Sequence changes in a nanobody designed against a DUF982 protein

The target was a DUF982 domain-containing protein from Falsirhodobacter.

Target sequence: MSAWIKPIVFDHGPAGTAVSYESTDDALAALNGDWPTRSGRDYLSAKSMCEAAVKGRECHSRARDAFLFAAEEVGLFPRF

Starting nanobody, numbered sequentially along the chain: EVQLVESGGGLVQAGGSLRLSCVASGITLSRSAMAWYRQPPGNERDWVATIGILRTKYADSVKGRFTVSRDNAKNTLYLQMNSLEPEDTATYYCWDERSGIWGQGTLVTVSS

This is the structural model for those sequences.
């Protein structure tokens, strides 16, 4: 598994506490955890793409893009 | 290294149009998701649109009025804004997903 070249840092929680994701494994753990939806179109795509990338069947950069869309789907935006 | 420079903001009457540009250097746009965000005066930053490698998404508030696009030859991201409303008044920022870099912003003011 390759770490991403740059982490994606999002605002998360009521106080805007930053959450950093540094790898596809980090993204997949978040999607498998307490993610705000289990039926979102972008959530399902990100879960599938991240699983495939971890197993070496997909490009990690595409999994990262899919995770970004899943984050946007639930109102999780990059920190300014 | 990586830089994003927005331009094209200004004062426009309601119903008018503007096109914003975000010129990137130090990255290749075709291999990164790019997004537009905006911050209305005194308010939190809002997501406007994201153009990824495979898909483009818009906030409900701008669908049908705004179009994001990119010109890979010029390494430039565009936001075409039509049918502008006073509620669109904000500083508009571009963001590059791969680098995590934000532009400095360009102010759009829509008068009644």
């Amino acid at each position: 598994m390759s770490a991403w070249i740059k982490p994606i840092v999002f605002d998360h929680g009521p106080a805007g506490t930053a959450v950093s994701y540094e790898s596809t494994d980090d993204a997949l753990a978040a999607l498998n955890g307490d993610w705000p939806t289990r039926s979102g179109r972008d959530y399902l795509s990100a879960k599938s793409m991240c699983e495939a990338a971890v197993k070496g069947r997909e490009c990690h950069s595409r999994a990262r893009d899919a995770f970004l869309f899943a984050a946007e789907e639930v109102g999780l935006f990059p920190r300014f | 290294e990586v830089q994003l420079v927005e331009s094209g903001g200004g004062l426009v009457q309601a119903g008018g149009s503007l096109r914003l540009s975000c010129v990137a250097s130090g990255i290749t746009l075709s291999r990164s998701a790019m997004a537009w965000y905006r911050q209305p005066p005194g308010n939190e930053r809002d997501w406007v649109a994201t153009i990824g490698i495979l898909r483009t998404k818009y906030a409900d508030s701008v669908k049908g009025r705004f179009t994001v696009s990119r010109d890979n030859a010029k390494n430039t991201l565009y936001l075409q804004m039509n049918s502008l409303e006073p509620e669109d008044t904000a500083t508009y920022y571009c963001w590059d997903e791969r680098s995590g870099i934000w532009g400095q912003g360009t102010l759009v003011t829509v008068s009644s």

All structures and outcomes below were computed from models of the binding interface, and none was measured.

The first mutant carried Arg98Ile in the binder's CDR3, where the arginine only grazed target Lys6 and Arg64. The change was predicted to leave the nanobody binding about as tightly as before. Isoleucine grazed the same residues, and although the backbone of binder Ser99 gained a hydrogen bond to Lys6, this seemed to matter little. The starting design remained the parent sequence.

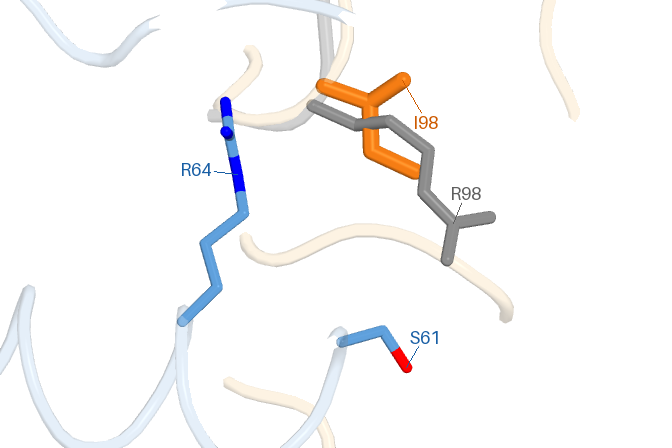
Arg98Ile is shown with target Ser61 and Arg64, with the old side chain gray, the new one orange and the target's residues blue. Here and below, any dashes link polar atoms that lie close in one sampled model; the text follows the consensus of the predictions, so the two can differ.

The next mutant combined Gly52Pro in CDR2 with Glu97Gly and Ser99Pro in CDR3. Binder Glu97 had packed against target Arg64 and Leu68 and formed a salt bridge with Arg64, while Gly52 and Ser99 lightly touched target Phe69 and Lys6, respectively. Predicted binding was far weaker than for the parent sequence, and no reliable bound structure emerged. The new prolines and glycine may have disturbed the loop shapes, but no single change could be blamed.

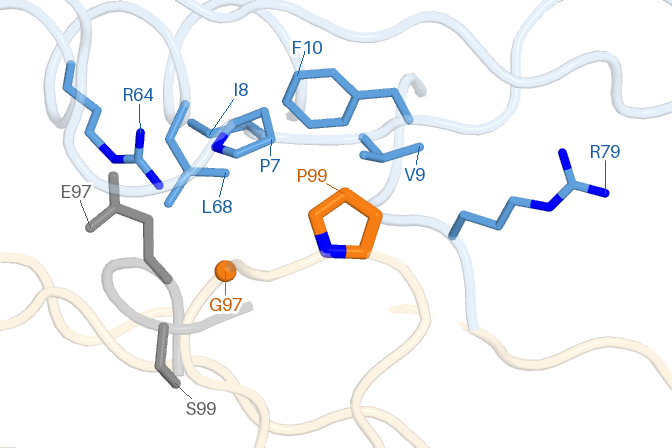
Glu97Gly and Ser99Pro are overlaid on the parent's pose, with target Pro7, Ile8, Val9, Phe10, Arg64, Leu68 and Arg79.

Thr50Ser removed a methyl group from a CDR2 residue that lay against target Phe69 and Glu72 and hydrogen-bonded to Glu72. In silico, affinity fell sharply, and the binder could not be placed with confidence. Since serine retains a hydroxyl, the methyl may have been needed for packing or for holding that hydroxyl toward Glu72.

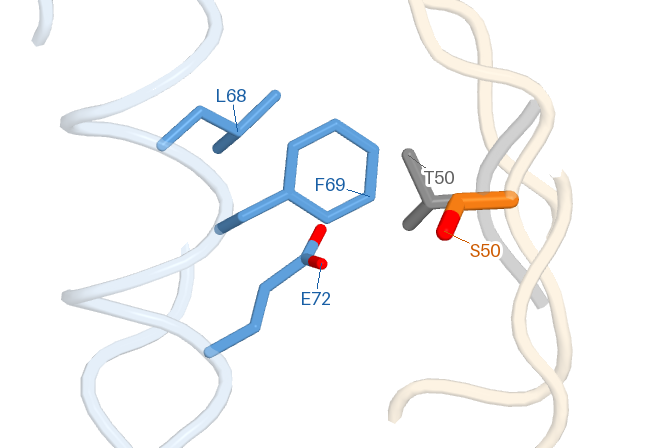
Thr50Ser is overlaid on the parent's pose, with target Leu68, Phe69 and Glu72.

Ile53Glu put an acid in CDR2, where the isoleucine had only brushed target Asp65. The computed verdict was an improved binder. Glu53 formed a salt bridge with target Arg62, which presumably outweighed its closeness to the negative charge of Asp65. This mutant became the parent sequence.

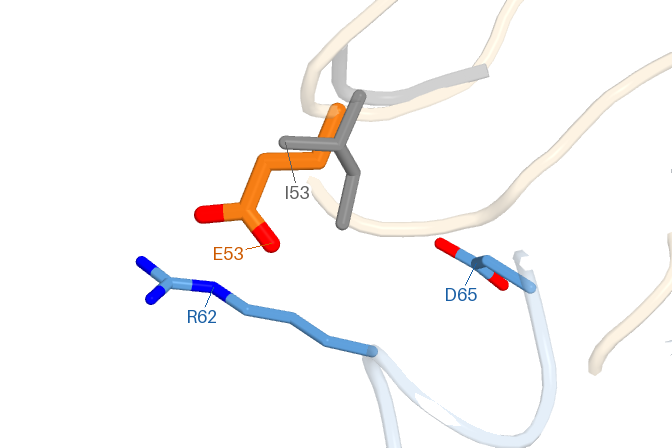
Ile53Glu is shown with target Arg62 and Asp65.

Glu97Ser shortened a CDR3 side chain that packed against target Arg64 and Leu68. In this parent, the glutamate paired with Arg64 but also sat close to the like charge of target Asp65. The change appeared strongly beneficial to predicted binding and was carried forward. Ser97 kept only the existing backbone hydrogen bond to Arg64, while the backbone of binder Ala33 gained one to Asp65. Relief of crowding and charge repulsion was probably worth more than the lost salt bridge.

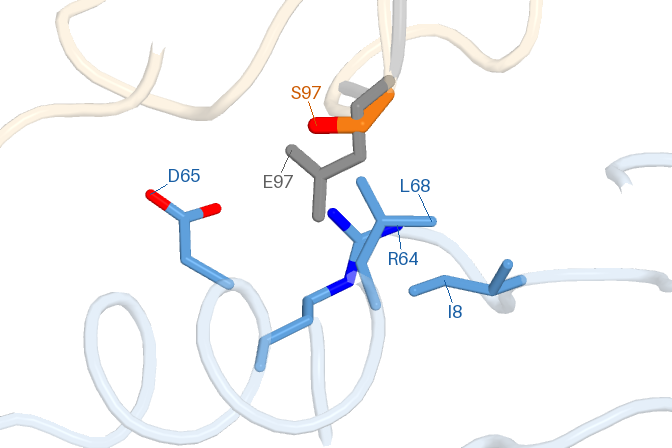
Glu97Ser is shown with target Ile8, Arg64, Asp65 and Leu68.

Lys57Pro replaced a CDR2 lysine that formed a salt bridge with target Asp42, rested on target Phe69 and hydrogen-bonded to that residue's backbone. The mutant was expected to bind much less tightly than the parent sequence. Proline kept only the Phe69 packing, and binder Ala33 lost its bond to target Asp65. A likely explanation was that proline offered no polar replacement for the lysine's interactions and also constrained the backbone.

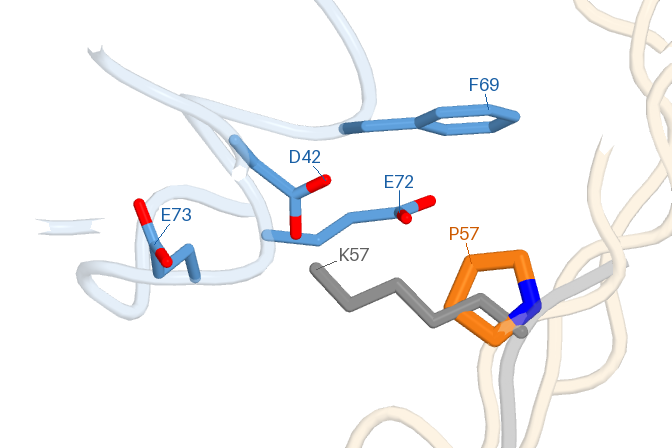
Lys57Pro is shown with target Asp42, Phe69, Glu72 and Glu73.

Leu54Phe enlarged a CDR2 residue in marginal contact with target Met49 and Arg62. Modelled binding strength was about level with the parent sequence, so leucine stayed. The ring settled against Arg62, while the hydrogen bond from binder Ala33 to target Asp65 disappeared. Either these effects offset each other or neither counted for much.

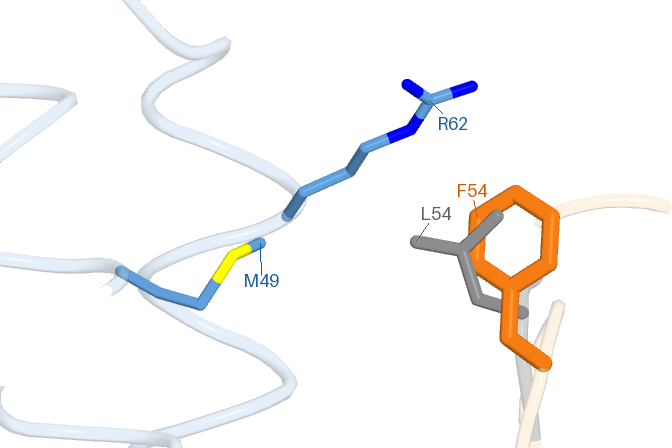
Leu54Phe is shown with target Met49 and Arg62.

Glu53Leu exchanged the CDR2 partner of target Arg62 for a hydrophobic side chain. Computed affinity declined steeply relative to the parent sequence. Leu53 packed against target Ser61, Arg62 and Asp65 and made a backbone hydrogen bond to Asp65. Elsewhere in the binder, Ser97 gained a hydrogen bond to target Arg64 and Ala33 lost its bond to Asp65. On this charged stretch of helix, added packing apparently could not replace the salt bridge.

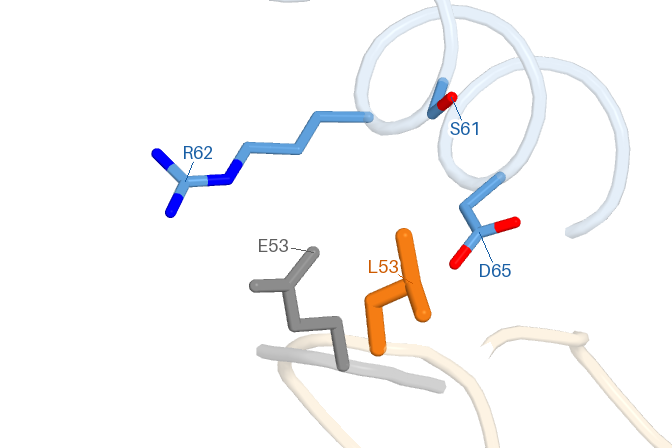
Glu53Leu is shown with target Ser61, Arg62 and Asp65.

Arg31Asn, Glu53Val and Ser97Asp came together, one in each CDR. In the parent, Arg31 skimmed target Asp65, Glu53 paired with target Arg62, and the Ser97 backbone bonded to target Arg64. The predicted verdict was a severely impaired binder. Asn31 had no lasting contact, Val53 met Asp65 through packing and a backbone hydrogen bond, and binder Ala33 lost its bond to Asp65. Asp97 formed a salt bridge with Arg64 but brought negative charge back near Asp65. Losing the Arg62 pairing probably contributed, although the changes were not separated.

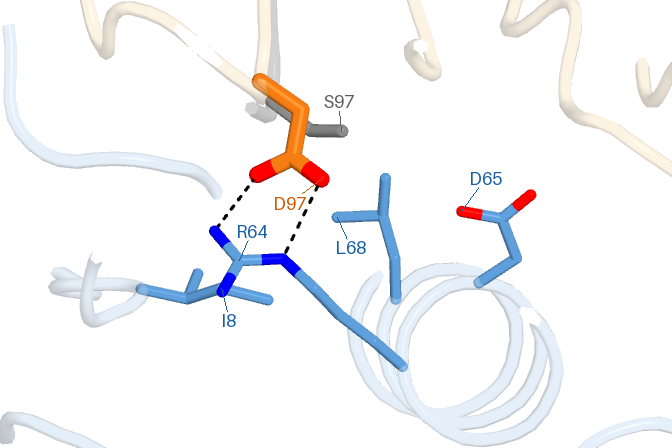
Ser97Asp is shown with target Ile8, Arg64, Asp65 and Leu68.

Arg31Leu, Glu53Ile and Ser97Asp altered the same binder positions, whose parent residues touched target Asp65, Arg62 and Arg64, respectively. The combination appeared highly detrimental to modelled binding. Leu31 found no steady partner, and Ile53 lay against target Ser61 and Asp65 with a backbone hydrogen bond to the latter. Asp97 again paired with Arg64, and the binder's Ala33 bond was again lost. As in the preceding mutant, a bridge to Arg64 did not seem to make up for what was removed.

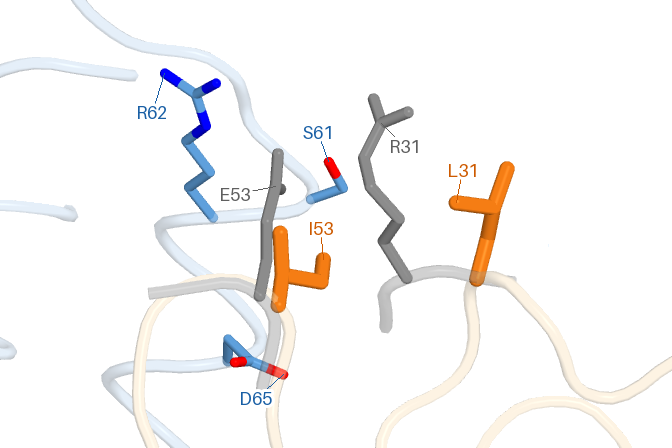
Glu53Ile and Arg31Leu are shown with target Ser61, Arg62 and Asp65.

Ala35Ser added a hydroxyl to a CDR1 residue that had no consistent contact with the target. The change was predicted to leave the nanobody binding less tightly. Serine made only a glancing contact with target Glu72, which did not explain the decline.

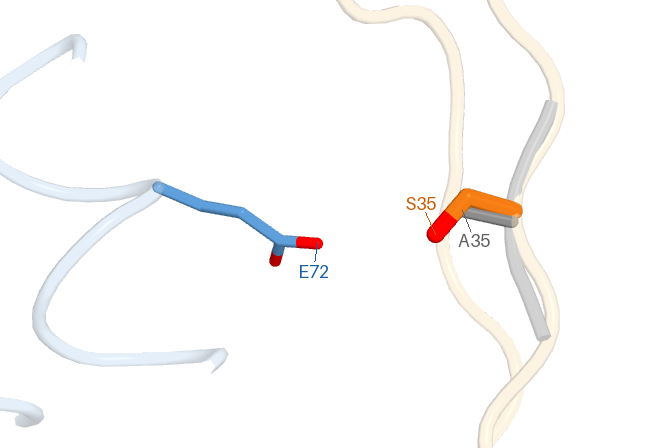
Ala35Ser is shown with target Glu72.

Another mutant joined Leu54Asp in CDR2 with Trp95Met and Arg98Asp in CDR3. Binder Trp95 had packed against target Ile8, Leu68 and Pro78. The other positions were peripheral, with Leu54 brushing target Met49 and Arg62, and Arg98 brushing target Ile5, Lys6 and Arg64. Computed binding strength was far below that of the parent sequence, with no dependable model of the complex. Loss of the broad tryptophan ring was a plausible cause, but the new acids could also have played a part.

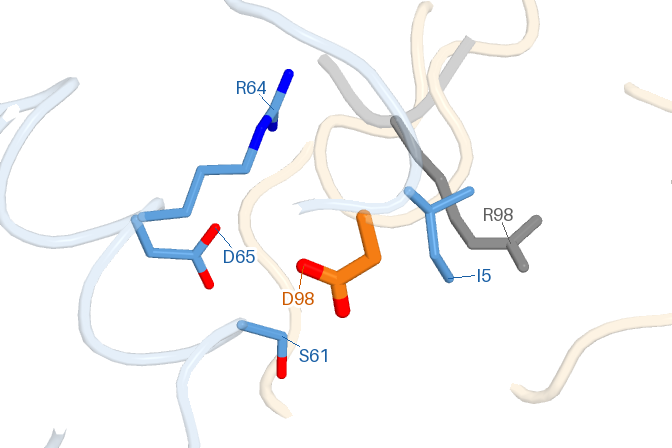
Arg98Asp is shown with target Ile5, Ser61, Arg64 and Asp65.

Ser97Lys placed a long, basic side chain at the CDR3 position whose backbone bonded to target Arg64. In silico, affinity dropped greatly, and the binder's placement became uncertain. Lysine may have been too large for the site, and its charge could have been repelled by Arg64.

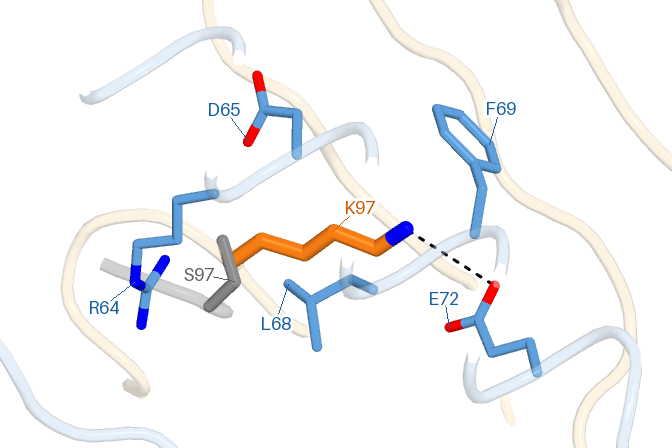
Ser97Lys is shown with target Arg64, Asp65, Leu68, Phe69 and Glu72.

Arg55Lys swapped one basic residue for another in CDR2. The arginine had formed a salt bridge with target Asp42 and leaned on target Phe69 and the like-charged Arg41. The modelled verdict was an equivalent binder, and the parent sequence was retained. Lysine preserved the bridge and the Phe69 packing, which seemed to be the essentials here. The Arg41 contact was lost at no evident net cost, as was the hydrogen bond from binder Lys57 to the Phe69 backbone.

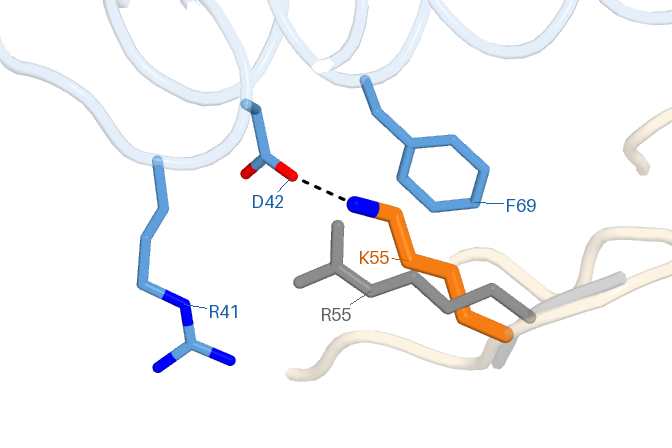
Arg55Lys is shown with target Arg41, Asp42 and Phe69.

Ser97Gln lengthened the CDR3 serine, whose backbone bonded to target Arg64, without adding charge. It appeared very damaging to predicted binding and gave no trustworthy bound structure. Together with the lysine result, this suggested limited room at position 97. The original glutamate, though similar in size to glutamine, may have been tolerated because its salt bridge partly paid for its bulk.

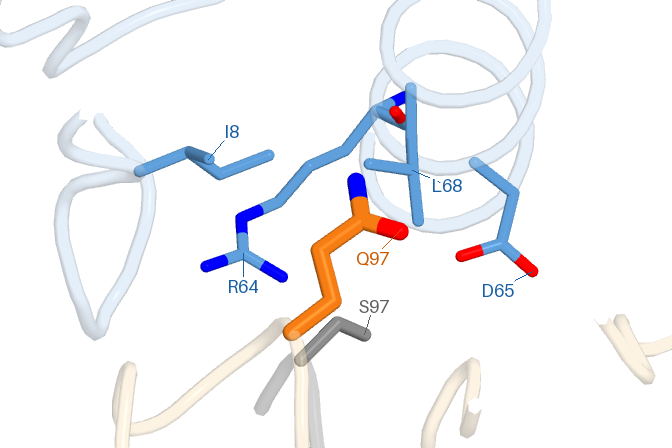
Ser97Gln is overlaid on the parent's pose, with target Ile8, Arg64, Asp65 and Leu68.

Arg55Leu removed the charge from the CDR2 residue that paired with target Asp42 and touched target Arg41 and Phe69. The mutant was expected to bind less tightly than the parent sequence. Leucine kept only the Phe69 packing, and binder Lys57 lost its hydrogen bond to the Phe69 backbone. Arg55Lys had given up that same bond and the Arg41 contact without penalty, so the missing Asp42 salt bridge was the likelier cause.

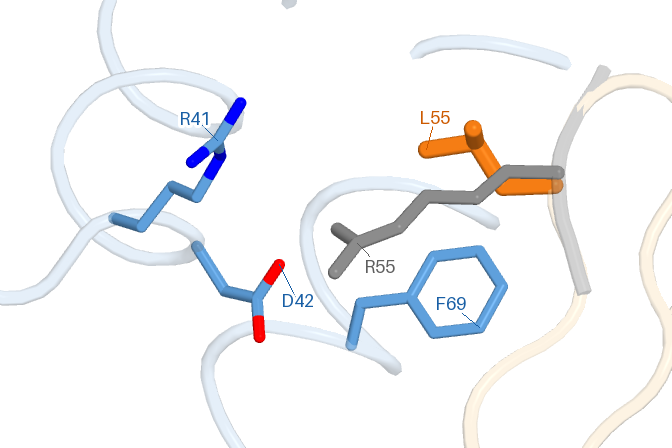
Arg55Leu is shown with target Arg41, Asp42 and Phe69.

Ala33Pro, Lys57Thr and Gly100Asp changed CDR1, CDR2 and CDR3 together. The Ala33 backbone had bonded to target Asp65, Lys57 had engaged target Asp42 and Phe69, and Gly100 had no stable contact. Predicted binding strength was higher than for the parent sequence, and all three changes were carried forward. Pro33 packed against target Asp65, Leu68 and Phe69. Thr57 stayed on Phe69 and hydrogen-bonded to target Glu72, while Asp100 lay against target Lys6. These gains apparently outweighed the lost polar bonds of Ala33 and Lys57 and the lost packing of binder Thr50 against Glu72, but the credit could not be assigned to any one change.

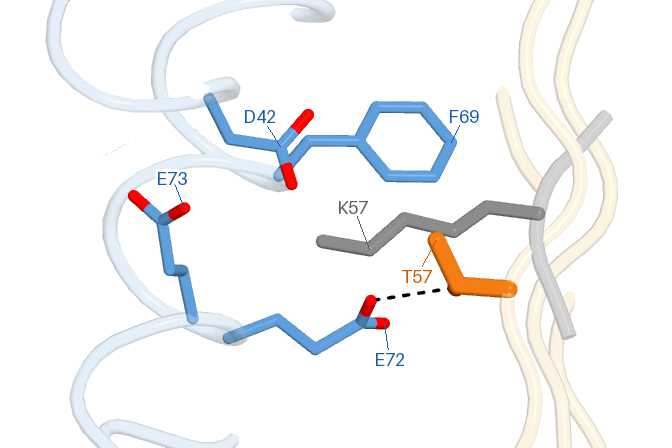
Lys57Thr is shown with target Asp42, Phe69, Glu72 and Glu73.

Arg55Val was made in this new parent, where the CDR2 arginine still paired with target Asp42 and packed against target Arg41 and Phe69. Computed affinity fell a long way, and no convincing binding arrangement was found. Valine, like leucine, cannot form the salt bridge, and it may have been too short to reach Phe69. With binder Lys57 gone, position 55 may also have mattered more as the remaining partner for Asp42.

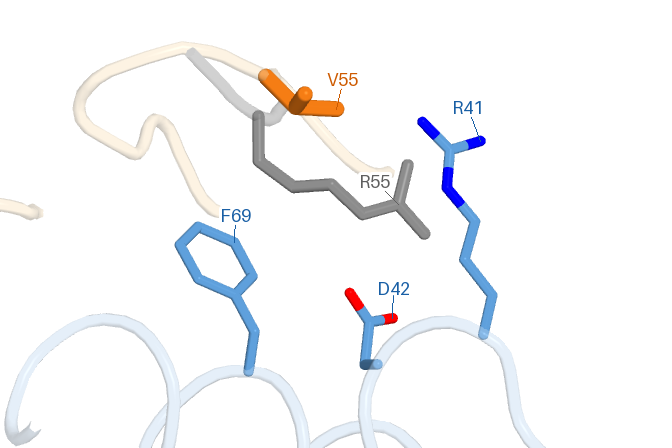
Arg55Val is overlaid on the parent's pose, with target Arg41, Asp42 and Phe69.

Trp95Gln replaced the CDR3 ring that rested on target Leu68 and Pro78 with a smaller, polar side chain. The predicted verdict was a greatly impaired binder, whose position on the target was unresolved. This agreed with the earlier mutant containing Trp95Met and suggested that the patch needed a large hydrophobic surface against it.

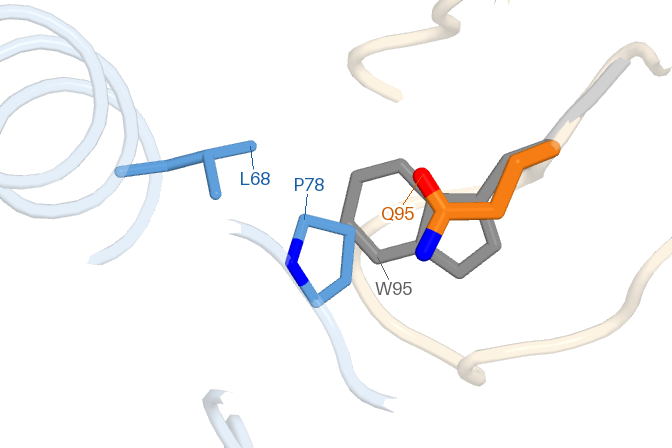
Trp95Gln is overlaid on the parent's pose, with target Leu68 and Pro78.

The best design overall carried Ala33Pro, Ile53Glu, Lys57Thr, Glu97Ser and Gly100Asp. It was predicted to bind far better than the starting nanobody, with a confidently modelled interface.

Final sequence: EVQLVESGGGLVQAGGSLRLSCVASGITLSRSPMAWYRQPPGNERDWVATIGELRTTYADSVKGRFTVSRDNAKNTLYLQMNSLEPEDTATYYCWDSRSDIWGQGTLVTVSS

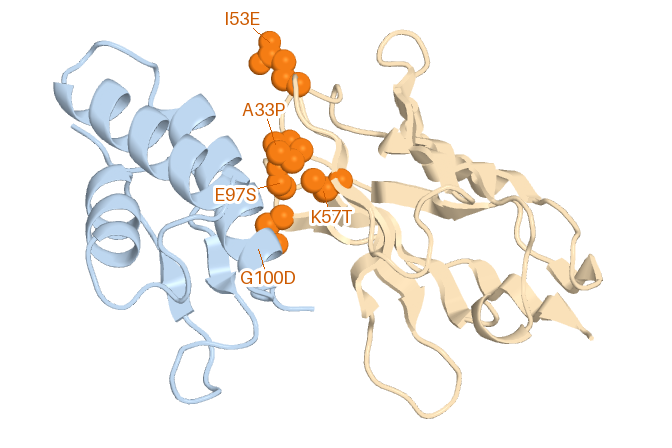
The whole final complex is shown with the target pale blue, the binder pale orange and the side chains that differ from the start as orange spheres.

Taken together, the predictions favored a binder that covered the target's hydrophobic residues and paired selectively with the charges around them. Binder Trp95 was best left as a large aromatic over target Leu68 and Pro78, and position 50 as a threonine, packing against target Phe69 and bonding to Glu72. Framework residues Tyr37, Arg45, Trp47 and Trp102 covered the target loop from Phe77 to Phe80, with Arg45 also pairing with target Asp11 and Trp47 bonding to target Glu72. These framework residues were never varied, so their importance rested on contacts alone.

Among the binder's polar positions, the models preferred glutamate at 53 for target Arg62, arginine or lysine at 55 for target Asp42, and a small, neutral serine at 97 beside target Arg64 and Asp65. Pro33, Thr57 and Asp100 were favored as a set, while Leu54Phe and Arg98Ile made little difference. The predictions argued against hydrophobic residues at 53 or 55, long side chains at 97, proline at 57, serine at 35 or 50, and a smaller polar residue in place of Trp95.